User: The target is a nucleotidyltransferase domain-containing protein from Actinomycetes. The site of interest combines strands, loops and some helical residues, and the binder is a 71-residue minibinder with three helices.

Target sequence: MSAPWTIALATVAEQLNGDRIEWMLLGSAATALRGVPIVPGDIDIAVLTADGVTRAATVLPTPDALDAPERIQSGVPSDWISTAAEPTLQFGHIRERWTFGRWMIDGVKVELAHIDQPAVAALMIETRARLVWHERETLNCHGQPVPTVPIEVQLATMIARQQDTRLDATMAAIDTTRLNLPLLRRAISDKQAEVPAMTVPQSLQRLLTIAQTTTD

Starting binder: MSKVMKIVNEMNETWEIVDEKLEKARDSMSKKDKDEFDELMFQYDDAVYRKDFSKALEVAIELNEVVKRSE

A model of the two together, with the target as the first chain:
């Protein structure tokens, strides 16, 4: 039986792919799509450009306007969604300008964002790192290709945030022999620069060490 | 125009001003407002780090409210 969020994701993927918008699935939905037994609360999507978020509003099920006076008069950010009249919000610091859109699709909150930051050396700014965009993994959701943040990036993030239960469940659900070990090593190194106290679990250290010795 | 959009547009005019003006606004705040401003700046940086789109927006709006009431 199909989970409701996968139907919403497939709808989004069909529309974004059809308009050739460059995008990448992030967050817990990306983890769940790989078979981890979690239910994402929403669907988070990075878009390569700010214009891509605006274009997404033309192909997603975007209402013409907010449909209730109380939503129009509300100052609560969670009450806002993208409409034809107001397709995106732009906010944030001049060095971190967000272009943001939000939709409710089949009862699931779907959020698209572009964050315009100056280039930084750190690999793991997923929404800007050219290597992360280049290394997107194409997953499948109801026949739709889903460009997805590399699992190696997600693993490094889980380690840095001390999400041990999520990490263990993810390692159990994926085929660890298919890991891109140079990318994983790079992602971990970049996260250690951001989180100096980060400790890499021994099981991952052994995996990375074995790969180095077998290349001989 | 929705009220959220009006708030965001007003906020953007403030945030497009260089960090120097934000520091001046902070310096003129009461101790209570200054403490709240510093806490919100921390929460904003954390939301950006975590790529929490919704949280980043909510904190940015709250931060702007502190700045506005200190003017």
């Amino acid at each position: 039986m199909s989970a409701p969020w996968t139907i919403a994701l497939a709808t989004v993927a069909e529309q974004l792919n059809g308009d050739r918008i460059e995008w990448m699935l992030l967050g817990s939905a990306a983890t769940a799509l790989r078979g981890v037994p979690i239910v994402p609360g929403d669907i988070d999507i990075a878009v390569l450009t700010a214009d891509g978020v605006t274009r997404a509003a033309t192909v997603l099920p975007t209402p013409d306007a907010l449909d209730a006076p109380e939503r129009i008069q509300s100052g609560v950010p969670s009450d806002w969604i993208s409409t034809a009249a107001e397709p995106t919000l732009q906010f944030g610091h001049i060095r971190e300008r967000w272009t943001f859109g939000r939709w409710m699709i089949d009862g699931v909150k779907v959020e698209l964002a572009h964050i315009d930051q100056p280039a930084v050396a750190a690999l793991m700014i997923e929404t800007r790192a050219r290597l992360v965009w280049h290394e997107r993994e194409t997953l499948n959701c109801h026949g739709q290709p889903v460009p997805t943040v590399p699992i190696e990036v997600q693993l490094a993030t889980m380690i840095a945030r001390q999400q041990d239960t999520r990490l263990d469940a993810t390692m159990a659900a994926i085929d660890t022999t298919r890991l891109n070990l140079p990318l994983l090593r790079r992602a971990i190194s970049d996260k250690q620069a951001e989180v100096p106290a980060m400790t890499v679990p021994q099981s991952l250290q052994r995996l990375l060490t074995i790969a180095q010795t077998t290349t001989d | 125009m929705s009220k959220v959009m009006k708030i965001v547009n007003e906020m953007n005019e403030t945030w497009e001003i260089v960090d120097e003006k934000l520091e001046k606004a902070r310096d003129s705040m009461s101790k209570k407002d200054k403490d709240e401003f510093d806490e919100l700046m921390f929460q904003y940086d954390d939301a950006v780090y975590r790529k929490d789109f919704s949280k980043a927006l909510e904190v940015a709006i709250e931060l702007n409210e502190v700045v506005k009431r200190s003017e």

Model: Every structure and binding outcome discussed here is computed rather than measured. Each mutant is made from the incumbent, meaning the best design so far, and compared with it.

User: Is S2I deleterious to binding of the target?

Model: Yes, it is predicted to be deleterious. Binder S2, in the loop before helix 1, hydrogen-bonds to target E86 through both backbone and side chain. Isoleucine has no hydroxyl to offer that carboxylate, which may explain the loss, although the mutant cannot be placed reliably on the target.

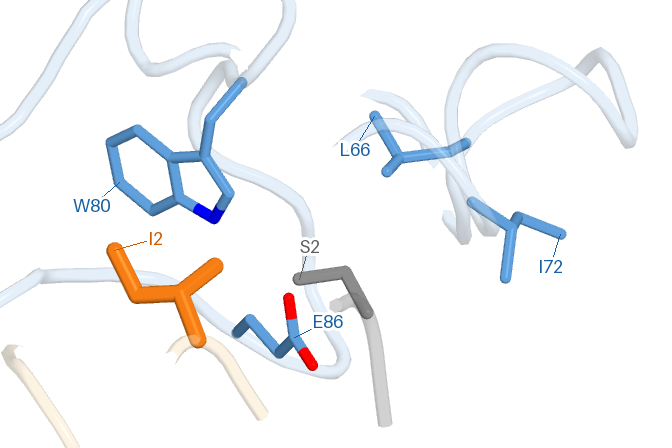
S2I is overlaid on the incumbent's pose near target I72, W80 and E86, with the old side chain gray, the new one orange and target residues blue. Dashes in these pictures mark polar contacts in a single prediction; the text counts only contacts that most of the models share.

User: Is binding worse or better with N12T?

Model: Neither; predicted binding is essentially unchanged. Binder N12, in helix 1, hydrogen-bonds to target R97 and the backbone of Q90. The shorter threonine keeps only the Q90 bond, while binder K51 gains a salt bridge to target E126. A tie leaves the incumbent in place.

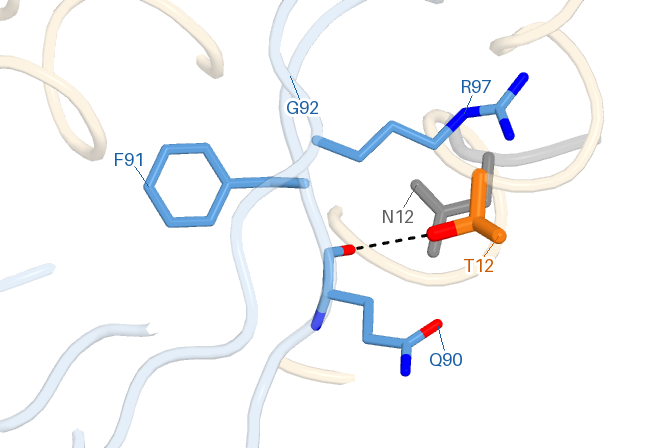
N12T is shown with target Q90, F91, G92 and R97.

User: Is binding diminished in the W15Y mutant?

Model: No, it is predicted to be undiminished. Binder W15, in helix 1, rests against target G92 and H93, whereas tyrosine only grazes G92. Binder Y49 also loses target E194. New salt bridges, from binder D46 to target R161 and binder K51 to target E126, may compensate.

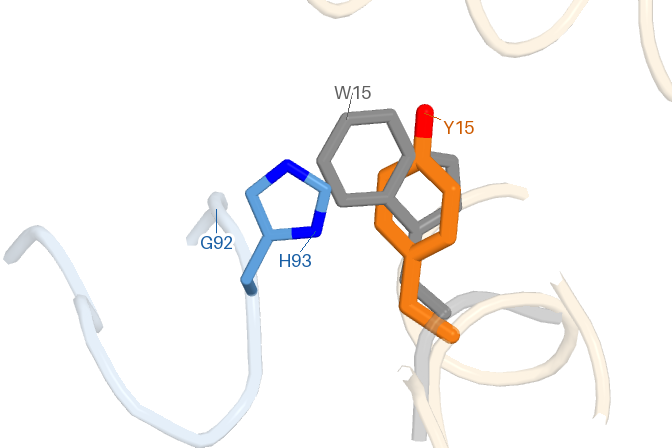
W15Y is shown beside target G92 and H93.

User: Rate E58W: helps, hurts, or neutral?

Model: Neutral, by prediction. Both glutamate and tryptophan at this helix 3 position lie against target P77, so the large ring finds no additional partner. The salt bridge from binder K51 to target E126 appears again, without an overall gain.

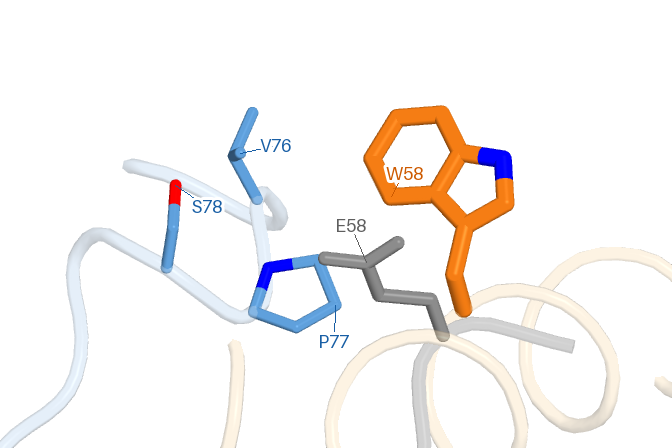
E58W is shown with target V76, P77 and S78.

User: Evaluate V4F: better binder, worse binder, or equivalent?

Model: A worse binder, as modelled. Binder V4, early in helix 1, nestles against target G75, P77 and W80. Phenylalanine is also hydrophobic but may be too bulky for that space. The mutant's placement is too uncertain to confirm this.

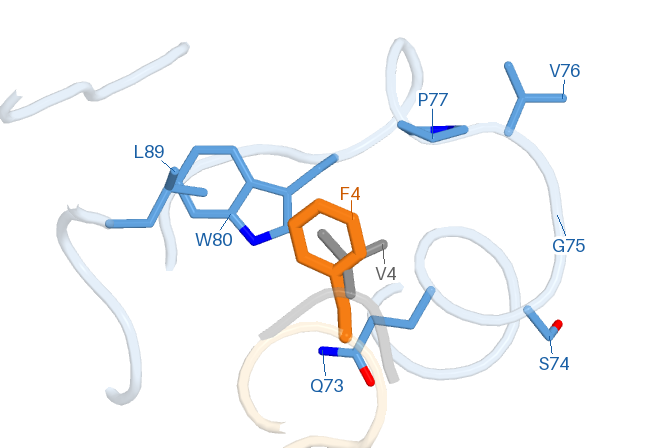
V4F is shown among target G75, P77, W80 and L89.

User: Is the M1K mutant's binding stronger or weaker?

Model: Neither; it is expected to be about equal. The binder's first residue only brushes target I72 and E86, whether methionine or lysine, so its chemistry probably matters little. Elsewhere, binder D46 gains a salt bridge to target R161 and binder I7 loses target G75.

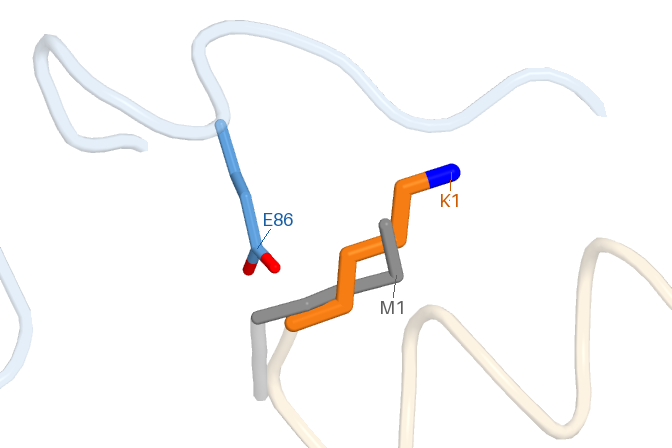
M1K is shown near target E86.

User: Is S2W deleterious to binding?

Model: Yes, the prediction is unfavorable, and no dependable pose emerges. Like isoleucine, tryptophan replaces the small hydroxyl that bonds to target E86 with a larger, mostly nonpolar group. Together, the two mutants suggest that serine's size, its hydrogen bond or both are useful here.

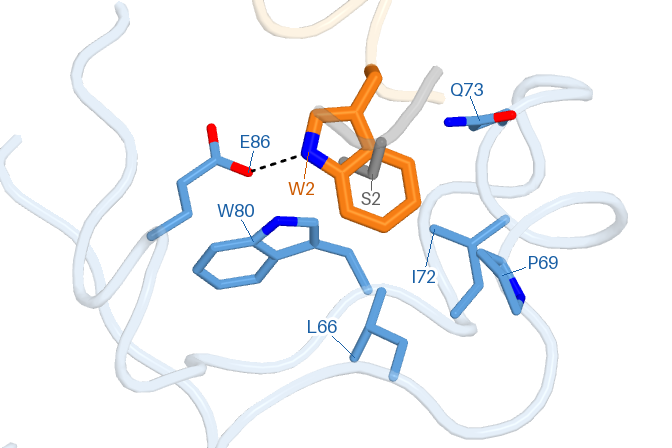
S2W is shown with target L66, I72, W80 and E86.

User: Is binding worse or better with W15L?

Model: Neither; computed binding stays about the same. Leucine only skims target G92 and H93, where tryptophan makes fuller contact. As with tyrosine, this suggests that the incumbent depends little on the large ring.

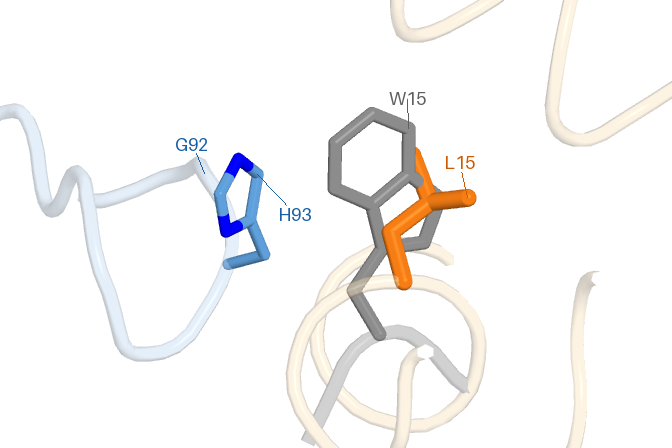
W15L is shown next to target G92 and H93.

User: Is binding diminished in the F53E mutant?

Model: Yes, predicted binding is greatly diminished. Binder F53, in helix 3, sits against target I45, W98, F100, E111 and A113, a largely hydrophobic patch. The mutant has no trustworthy pose, but glutamate would remove the aromatic packing and bring a negative charge near E111, both plausible costs.

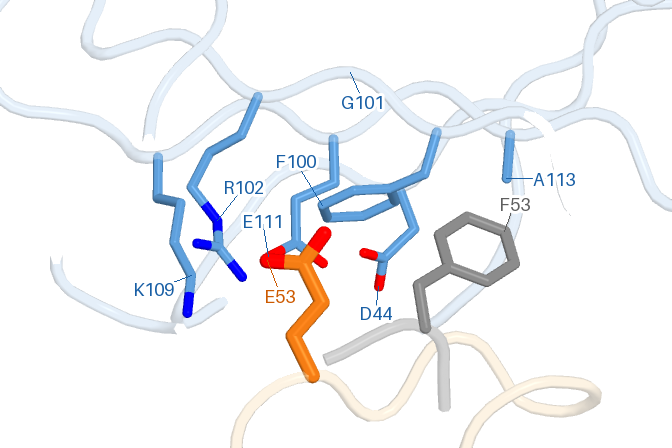
F53E is overlaid on the incumbent's pose near target F100, R102, E111 and A113.

User: Does R50H help or hurt, or is it neutral?

Model: It is neutral in the prediction. Binder R50, in helix 2, touches target R161, putting two positive charges close together. Histidine keeps the contact and replaces that pairing with a hydrogen bond. The chemistry looks more suitable, yet it brings no clear advantage, so arginine stays.

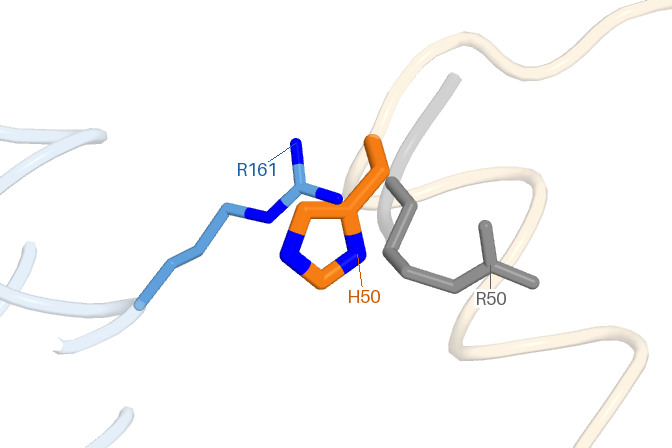
R50H is shown beside target R161.

User: Evaluate K3E: better, worse, or equivalent?

Model: Equivalent, as computed. At the start of helix 1, either residue makes a backbone-to-backbone hydrogen bond with target I72 and lies along Q73, S74 and G75. None of these contacts needs a particular charge, which probably explains why the reversal is tolerated.

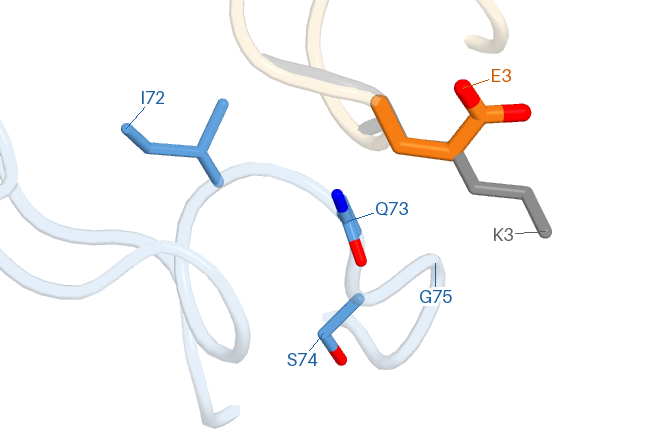
K3E is shown along target I72, Q73, S74 and G75.

User: Which word fits the A25N mutant's binding: stronger or weaker?

Model: Stronger, by a large predicted margin, and this mutant becomes the incumbent. Neither alanine nor asparagine at this helix 1 position touches the target consistently, but the binder shifts. Binder V48 gains contact with target F91, and binder Y49 with target W98. Meanwhile, binder I7, V8 and W15 lose target G75, L89 and G92 respectively, and binder D45 approaches the similarly charged target E96. The new packing may help, but the contacts do not explain how asparagine brings it about.

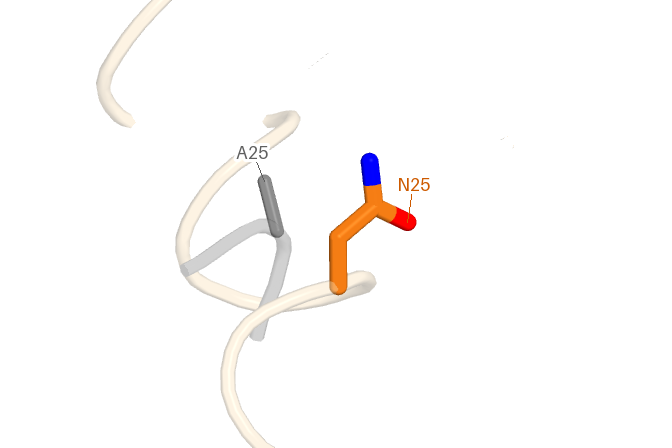
A25N is shown with the old binder overlaid on the new pose and no target residue near enough to draw.

User: With A25N carried forward, is N64F deleterious?

Model: No; it is predicted to be highly advantageous, making the double mutant the incumbent. This helix 3 position has no persistent target contact before or after. Elsewhere, binder V8 regains target L89, and binder N12 adds contact with target F91 and a hydrogen bond to the G92 backbone. Binder F53 loses a contact with target P77. The effect seems indirect, perhaps through phenylalanine altering how the binder's helices sit together.

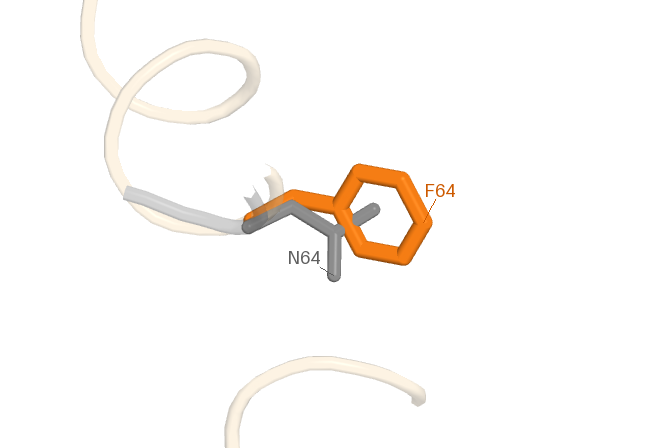
N64F is shown with the old binder overlaid on the new pose and no target residue within drawing range.

User: On that incumbent, is binding worse or better with W15F?

Model: Far worse, according to the prediction. Tryptophan contacts target G92 and H93, while phenylalanine keeps only H93 and the binder moves. Binder N12 loses its contact with target F91 and its bond to G92, and binder M41 loses target H93. Tyrosine and leucine are tolerated in the starting design, so the need for tryptophan may be specific to the newer arrangement, where it could brace neighboring contacts.

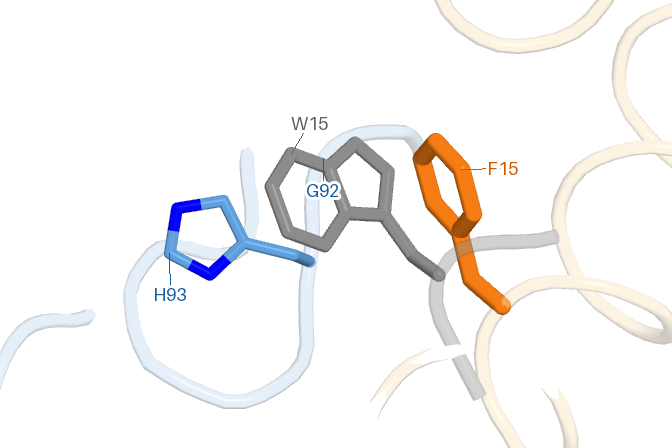
W15F is shown against target G92 and H93.

User: Is binding diminished in the D19E mutant?

Model: Yes, modelled binding is diminished. Binder D19, in helix 1, touches target H93 and I94 and hydrogen-bonds to the I94 backbone. Glutamate keeps the I94 interactions but loses H93. Binder Y44 gains interactions with target G92 and H93, and binder D45 bonds to H93. However, binder N12 loses target F91 and G92, and binder W15 also loses G92. Since the charge is unchanged, the extra length probably disturbs the fit along this loop.

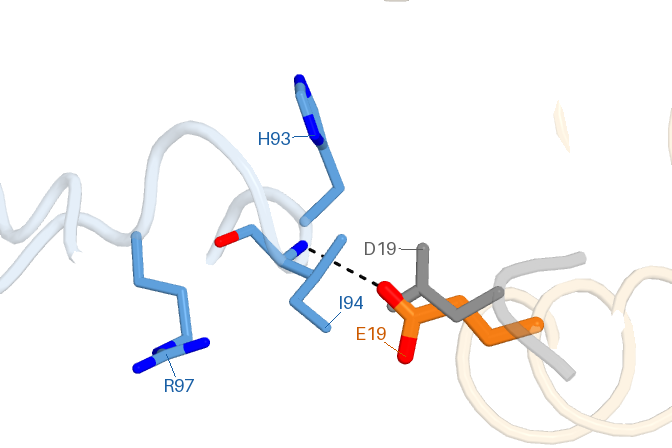
D19E is shown with target H93, I94 and R97.

User: Which design is best overall?

Model: The one carrying A25N and N64F. It is predicted to bind far better than the start, with a confidently modelled interface.

Final binder: MSKVMKIVNEMNETWEIVDEKLEKNRDSMSKKDKDEFDELMFQYDDAVYRKDFSKALEVAIELFEVVKRSE

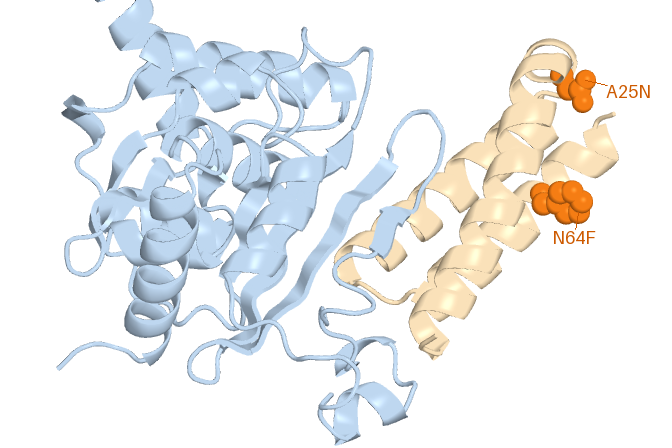
The final complex shows the target in pale blue and the binder in pale orange, with the A25N and N64F side chains as orange spheres.

User: What does this target want from a binder?

Model: The predictions favor hydrophobic coverage of its strands. Binder V4, M5, V8 and F53 meet target L89; binder M11, V48 and F53 meet target F91; and binder V48 and Y49 meet target W98. Around that patch, they favor well-placed polar groups: binder S2 bonding to target E86, binder N12 and D19 bonding to the target backbone at Q90, G92 and I94, and binder K51 pairing with target E111.

They also favor keeping binder N25 and F64, despite their lack of steady target contact, and in that setting tryptophan at 15 and the shorter aspartate at 19. Judging from the starting design, they disfavor bulky nonpolar residues at binder position 2, phenylalanine in place of the compact valine at 4, and especially an acid in place of the aromatic ring at 53.